# Editing an antibody Fv against Schistosoma RWD domain-containing protein 1

Target, Schistosoma RWD domain-containing protein 1 (possibly a single domain): MSVEDCENELLALESIYEDKYQLVQTTPRRKIKVNLNGQSDDSLSTKVRCQLLFELTSNYPNKPPKYQILKPENLSDEDISDINIIINEVIERSLGFVMLFDILTEVQEKLDSICSKILIRQRNEAKENEKLYN

Starting Fv: VH: QVQLQQPGAELVKPGASVKLSCKASGYTFTRYNMHWVKQRPGHGLEWIGEIRPENGATNYNEKIQKKATLTADKSSSTAFMQLSSLTSEDSAVYYCARPRVAPDNDVWGAGTTVTVSS VL: DILLTQSPAILSVSPGERVSFSCRASQSVEKDLHWYQQRTNGSPRLLIKYASQSISGIPSRFSGSGSGTDFTLSINSVESEDIANYYCQQNYDILRTFGSGTKLEIK

Here is the predicted structure of the unmutated complex.
Amino acid sequence: MSVEDCENELLALESIYEDKYQLVQTTPRRKIKVNLNGQSDDSLSTKVRCQLLFELTSNYPNKPPKYQILKPENLSDEDISDINIIINEVIERSLGFVMLFDILTEVQEKLDSICSKILIRQRNEAKENEKLYN
Amino acid sequence: QVQLQQPGAELVKPGASVKLSCKASGYTFTRYNMHWVKQRPGHGLEWIGEIRPENGATNYNEKIQKKATLTADKSSSTAFMQLSSLTSEDSAVYYCARPRVAPDNDVWGAGTTVTVSS
Amino acid sequence: DILLTQSPAILSVSPGERVSFSCRASQSVEKDLHWYQQRTNGSPRLLIKYASQSISGIPSRFSGSGSGTDFTLSINSVESEDIANYYCQQNYDILRTFGSGTKLEIK
């Protein structure tokens, strides 16, 4: 895997994520941070979000990137455990090829799923409260 | 069940090209990389390269003369390796292999024996 | 590239004996060293990943150890079905390499 492939990945991420993407460090190793927000079909007031910090090790992508899940909001310990499992699965099957976009995509999908579950729970609670009021 | 199906043998003349197939079944072809490995009689295993079928990206063994071109056809779930400008040194068994990703074990084809003979 | 040297080339042991296979890397591969079995007329099969991690479906008599440059695969009680060639392989470098192999024979 060439240095050019890694550079092209970072350029693509910057283009895709725009203001959610931040280059945190260039030396000695590249570090990037991406803000992720869960989305749902309805206007959900509860914000499900986190940041993923990646450090591109010297042998990336043949070796895993280092990562951290930062500033989780409305994410349970189980949700964070699930996100770690997702990230490690994507890393394992992607070794040898750039993988940050795939990681970000699957974590985004998990956040969207969490948003959907929260919305459903809130609707069910509203229906139950309406029954009690009557 | 997960399988990688390879033809058993190919007989080719020196200077010709051959395209070896590796048909995947029993798993999502685009989720896993595909490796190719050469084994000459009396020699060990030699890594040729890998392909990511989702986007066609490749890594090749740069220490050997580039004889191989790796491609993948998503619609048929088949990986291909084309060997060009064949010589007797290219006579070998060629394996395709899907790497292990938990919980699944690695999967290897049975290999294609390529014989380069005039 | 990273050269993997396996010794000896041939191991000949009696059924039930403990056997060890040696693999030495020309430079550190950390724990990114993996062991494969290839029976006669068969394809390679992964036995041990990351130097010492077990693989589901592989008999527990197979174990691995080591880190850096020196690695060992062990069979604690050899069975007749273990007759095969054994290869180490590293993924530390993008250029993946295999060891020269050790053939296991049963007396």

The starting Fv sat on a helix carrying E89, E92 and R93, the following L95–G96–F97 loop, and a second loop carrying N62 and K63. Target residues have no prefix, while H: and L: mark the antibody's heavy and light chains, each numbered sequentially. All structures and binding effects here came from computer models, not measurements.

## 1. H:E50V and H:A102H

H:E50 lay against F97, and the backbone of H:A102 hydrogen-bonded to E92. The mutant underperformed badly in silico. It could not be placed reliably on the target, so contacts cannot explain the loss.

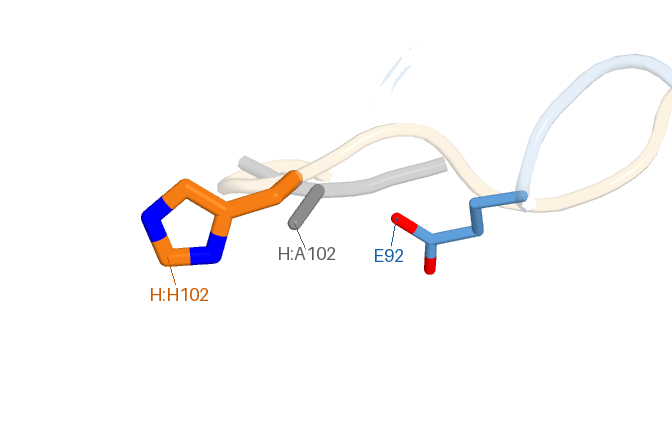
H:A102H near E92, overlaid on the earlier pose, with the old side chain gray, the new one orange and the target blue. Each close-up shows one of several predicted models, with close polar atoms joined by dashes; the text counts only contacts that most of the models share.

## 2. H:V101M and L:I94Y

H:V101 rested on E92 and R93, and L:I94 on N62. The pair was predicted to diminish binding sharply. Both replacements kept those contacts, and the tyrosine also reached M1. Extra bulk may have fitted poorly, though the contacts show no clear fault.

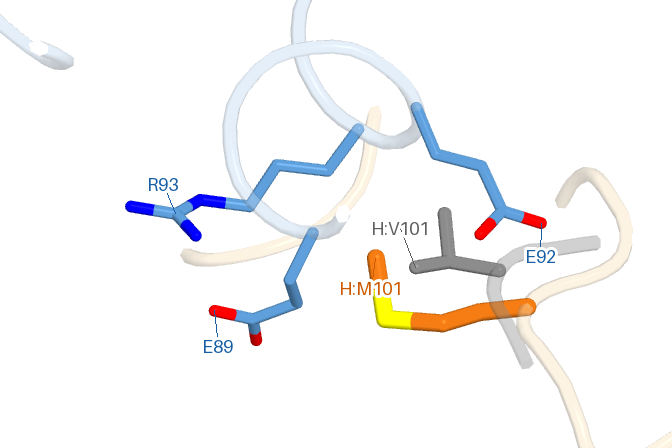
H:V101M beside E89, E92 and R93.

## 3. L:Y92N and L:R96Q

L:Y92 touched K63 and made a backbone hydrogen bond to N62, which L:R96 also bonded. Predicted binding was essentially unchanged, so the starting Fv remained the working design. L:N92 kept the backbone bond, which needs no aromatic ring. L:Q96 had no stable partner and L:N91 lost its bond to N62, suggesting some slack in this pose.

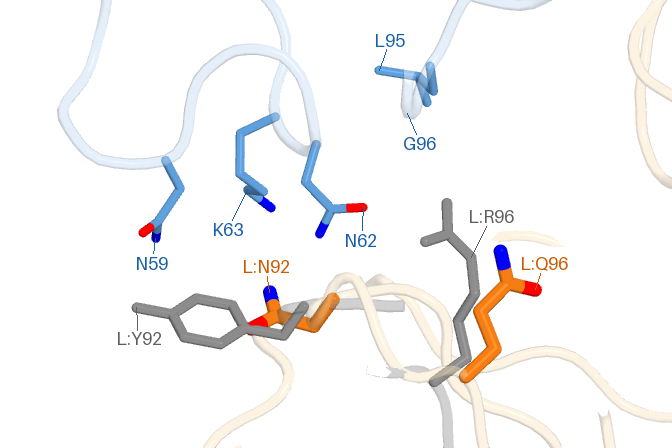
L:Y92N and L:R96Q with target N59, N62, K63, L95 and G96.

## 4. H:V101R and H:A102H

These CDR-H3 neighbours met the helix, H:V101 against E92 and R93, and H:A102 through a backbone bond to E92. The result was a large predicted loss. The backbone bond survived, but H:R101 put a positive charge near R93, a plausible source of repulsion.

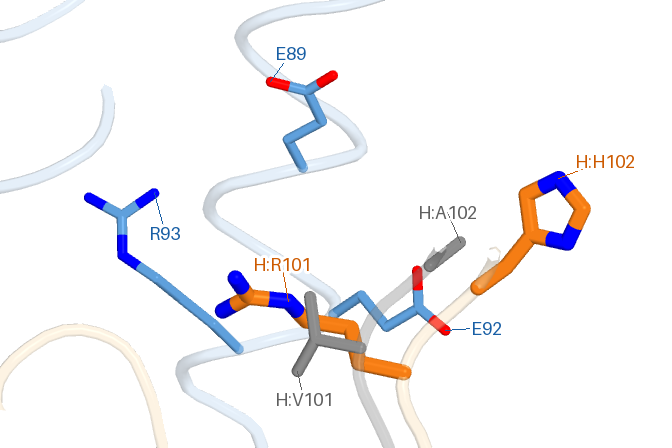
H:V101R and H:A102H beside E89, E92 and R93.

## 5. H:R100Y and L:E30K

H:R100 only grazed E92, whereas L:E30 formed a salt bridge with K63. This mutant was a much poorer predicted binder. The tyrosine stayed marginal, and L:K30 found no lasting contact. Reversing a charge that faced a lysine probably contributed.

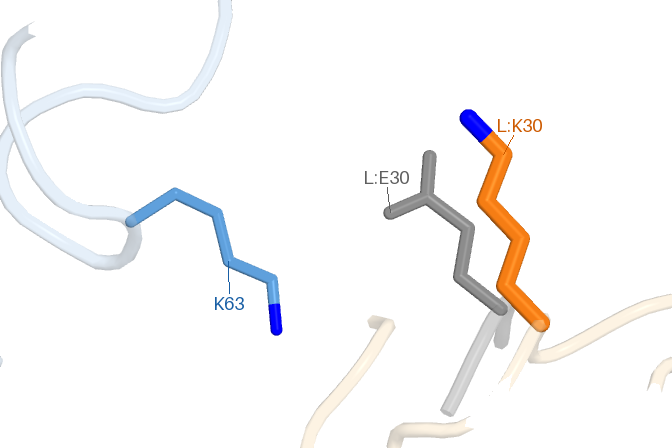
L:E30K with K63.

## 6. H:E50F and L:Y50V

H:E50 leaned on F97, and L:Y50 brushed L95. By the model, the mutant was far less likely to bind. Phenylalanine might seem a natural partner for F97, but no dependable pose emerged to show what either edit did.

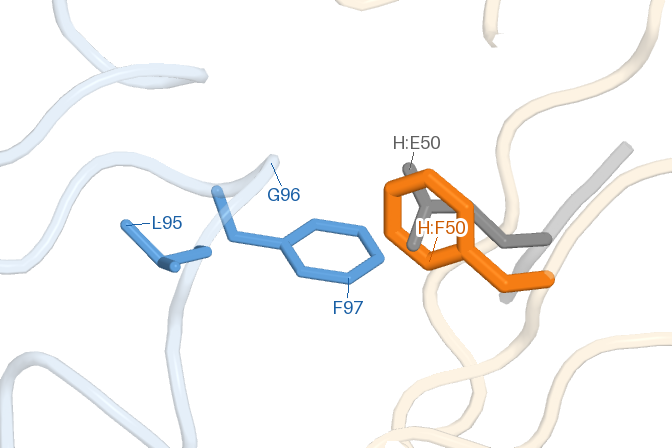
H:E50F near L95, G96 and F97.

## 7. H:V101G and L:N91G

H:V101 contacted E92 and R93, while the backbone of L:N91 bonded to N62. The double glycine mutant underperformed heavily in silico. Its placement was uncertain. Glycine removes side-chain packing and loosens the backbone, which may have unsettled both CDR3 loops.

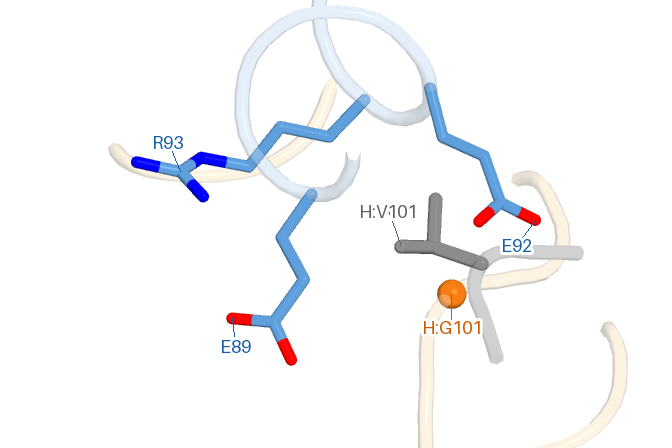
H:V101G beside E89, E92 and R93.

## 8. H:N33R and H:E50Y

Both original residues touched F97, and H:N33 also hydrogen-bonded to the backbone of L95. A steep predicted loss followed. The model gave no trustworthy pose, so crowding by the larger side chains is only a guess.

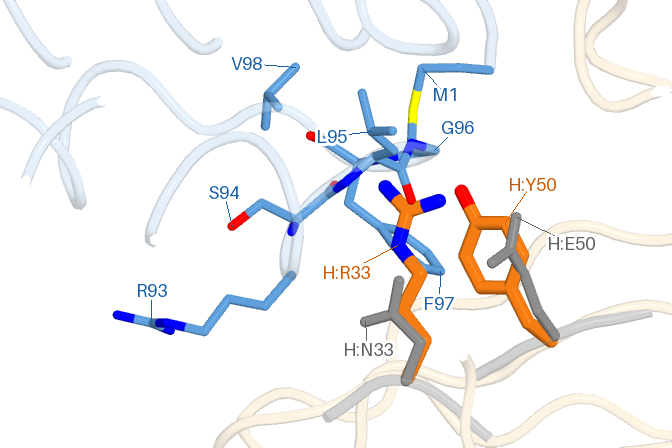
H:N33R and H:E50Y overlaid on the earlier pose, near M1 and R93 through V98.

## 9. L:D32N and L:I94V

L:D32 formed a salt bridge with K63, and L:I94 sat against N62. These edits were predicted to boost binding, and both entered the working design.

The pose shifted. L:V94 made a backbone-to-backbone hydrogen bond with N62 and nestled against N62, L95 and G96, while L:N32 merely skimmed P64. H:A102 gained a backbone bond to E89, and H:N59 replaced H:N33 in bonding to the L95 backbone. H:N33 moved onto R93, and both it and H:E50 left F97. The smaller valine may have seated better between the target loops, or releasing K63 may have allowed the move.

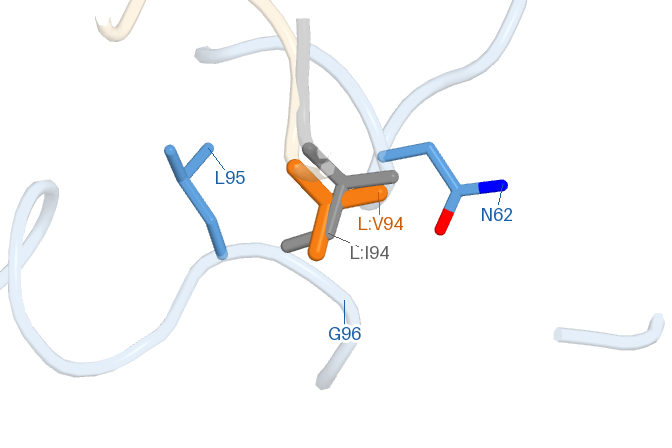
L:I94V with N62, L95 and G96, the earlier binder overlaid on the mutant's pose.

## 10. H:H35R and L:V94Y

H:H35 lay just within reach of E92, and L:V94 spanned N62, L95 and G96. The mutant was a far poorer predicted binder than the working design. Tyrosine kept valine's contacts, but nearby H:N59 and L:R96 lost theirs with L95, and H:E50 returned to F97. The larger residues may have pushed the interface out of register.

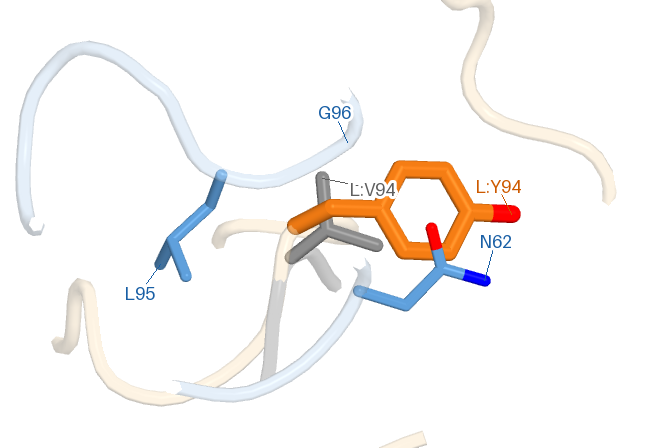
L:V94Y among N62, L95 and G96.

## 11. H:P99F and L:Y92N

H:P99 pressed against E92, and L:Y92 against K63 and P64. This mutant strongly outperformed the working design in silico, and both edits were carried forward.

H:F99 hardly touched E92, L:N92 kept the P64 contact, and L:Q27 gained a hydrogen bond to K63. Removing the tyrosine ring may have opened K63 to polar partners, while replacing proline may have reshaped CDR-H3. Neither edit can take sole credit, and L:Y92N had brought no predicted gain in mutant 3, with another partner edit and the earlier pose.

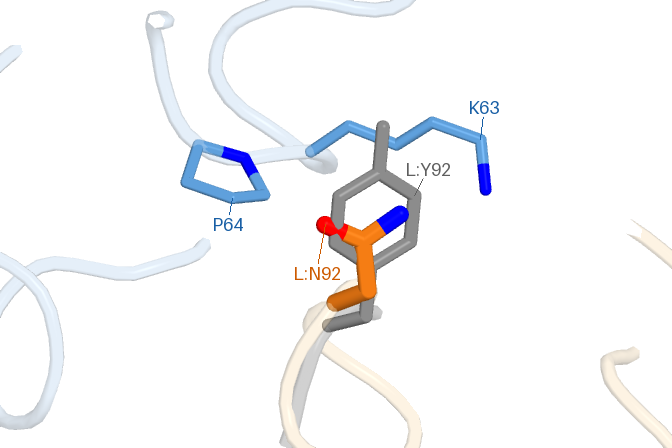
L:Y92N beside K63 and P64.

## 12. H:F99Q and L:N91Y

H:F99 had only a glancing contact with E92, to which L:N91 now hydrogen-bonded. The edits were predicted to diminish binding greatly. No reliable pose was found, although a bulky tyrosine would plausibly struggle to reproduce asparagine's short polar link.

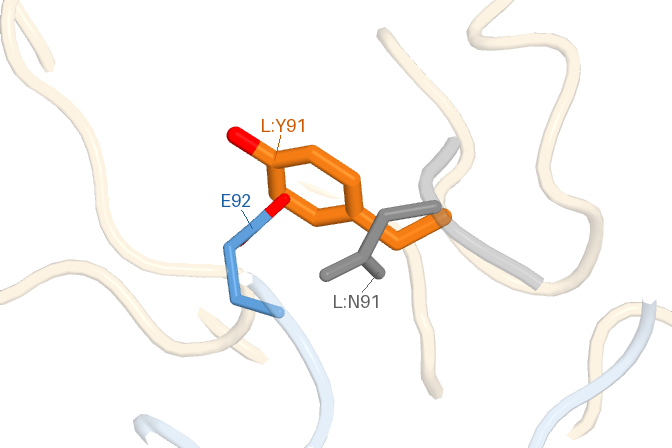
L:N91Y near E92, overlaid on the earlier pose.

## 13. L:E30A and L:V94S

L:E30 now formed a salt bridge with K66, and L:V94 touched N62, L95 and G96. The model made this mutant much less likely to bind. Its pose was unresolved, but losing both a charge pair and nonpolar packing is a reasonable explanation.

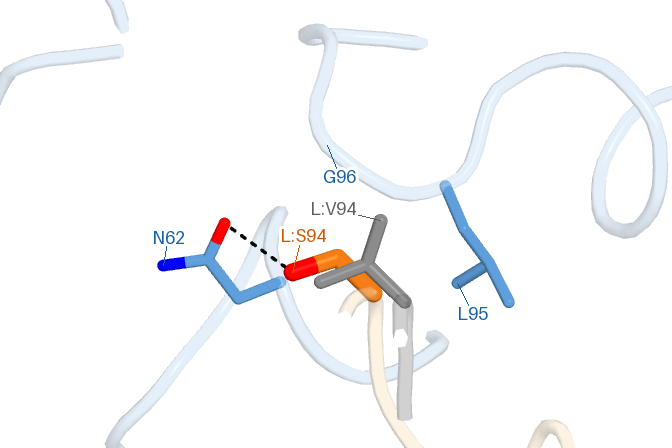
L:V94S with N62, L95 and G96.

## 14. H:F99Y and L:R96A

H:F99 grazed E92. L:R96 held that glutamate through a salt bridge and a hydrogen bond to its backbone, and also lay against L95. The predicted loss was large, and the complex could not be modelled with confidence. Alanine cannot supply arginine's polar bonds, which may matter more in this pose than the N62 bond given up in mutant 3.

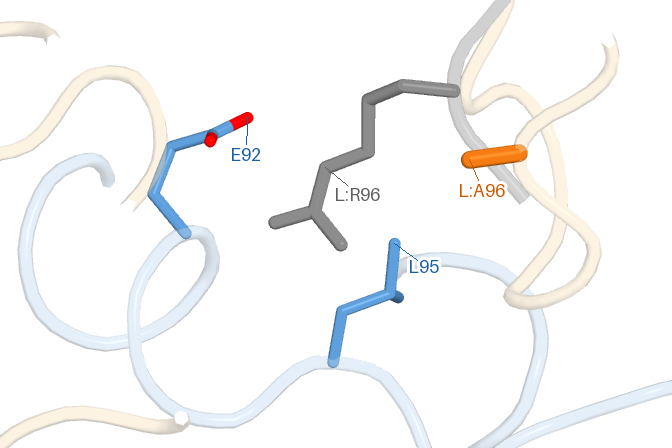
L:R96A near E92 and L95.

## 15. H:T58N and L:N32P

Both positions were peripheral, H:T58 brushing F97 and L:N32 brushing P64. The mutant underperformed by a wide margin in silico. H:N58 made no lasting contact, and L:P32 just reached E92. L:H34 and L:Y50 gained hydrogen bonds to E92, but contacts with N88, E89 and R93 were lost. Proline may have distorted CDR-L1 and altered the fit along the helix.

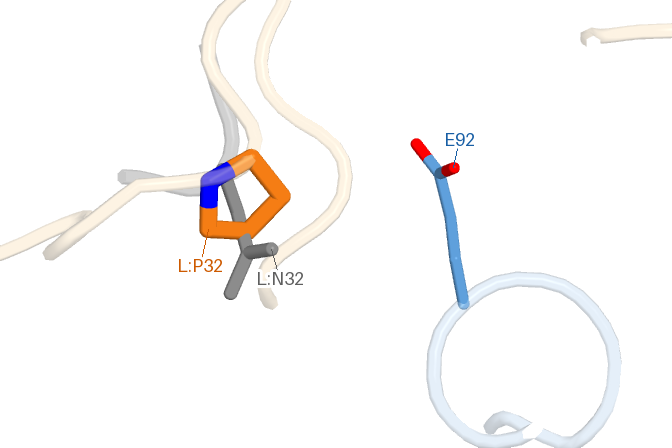
L:N32P near E92, the earlier binder overlaid on the mutant's pose.

## 16. H:R100F and L:E30D

Both original residues formed salt bridges, H:R100 with E92 and L:E30 with K66. The mutant was a poorer predicted binder. H:F100 had no stable target contact, and L:D30 scarcely reached K66. Phenylalanine lacks the charge, and aspartate, one methylene shorter than glutamate, probably lacked the reach.

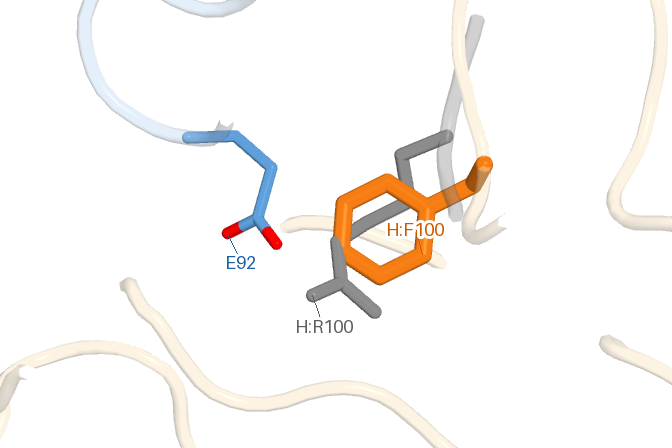
H:R100F with E92.

## 17. H:R31D and L:V94F

H:R31 formed a salt bridge with E106 while lying near the like-charged R93, and L:V94 sat among N62, L95 and G96. The outcome was a large predicted loss. The Fv adopted a different pose, with H:D31 grazing S81 and L:F94 against L53, F54, E55, K66, Y67 and Q68. The charge reversal, the bulky ring or both may have disfavored the previous arrangement.

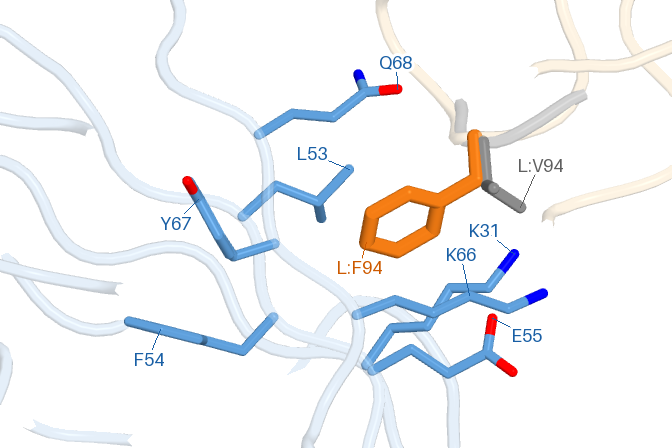
L:V94F with target K31, L53 through E55 and K66 through Q68, the earlier binder overlaid on the mutant's pose.

## The final design and what the target wants

Mutant 11 was the best design overall and a far better predicted binder than the start, with a confidently modelled interface. It carried H:P99F, L:D32N, L:Y92N and L:I94V.

Final Fv: VH: QVQLQQPGAELVKPGASVKLSCKASGYTFTRYNMHWVKQRPGHGLEWIGEIRPENGATNYNEKIQKKATLTADKSSSTAFMQLSSLTSEDSAVYYCARFRVAPDNDVWGAGTTVTVSS VL: DILLTQSPAILSVSPGERVSFSCRASQSVEKNLHWYQQRTNGSPRLLIKYASQSISGIPSRFSGSGSGTDFTLSINSVESEDIANYYCQQNNDVLRTFGSGTKLEIK

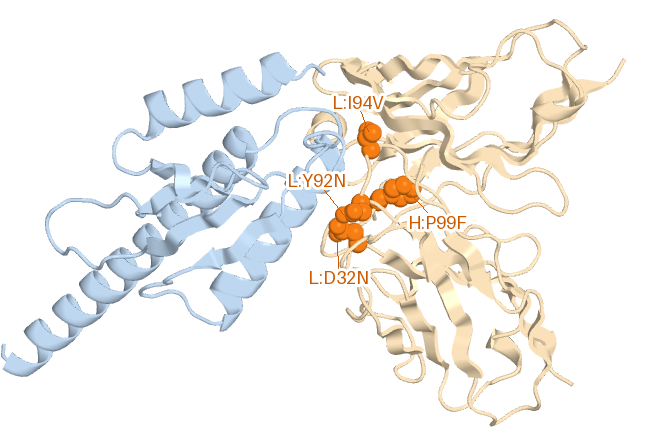
The final complex, with the target pale blue, the binder pale orange and side chains that differ from the start as orange spheres.

Every mutant paired two edits, so preferences at single positions are inferences. The predictions favor positive and polar partners around E92, supplied by H:R100, L:R96 and L:N91. They also favor complementary charges nearby: a glutamate at L:30 to reach K66, L:D93 against K63, and H:R31 against E106. Hydrogen bonds involving backbone atoms tie H:N33 and H:R52 to R93, H:N59 to L95, and H:A102 to E89.

Between N62, L95 and G96, the predictions favor a compact nonpolar side chain, valine at L:94, in a design with asparagines at L:32 and L:92 and phenylalanine at H:99. They disfavored every pair that put an aromatic residue or serine at L:94, replaced H:E50, H:V101 or L:E30, or put proline at L:32. Added bulk and further positive charge beside R93 both look worth avoiding.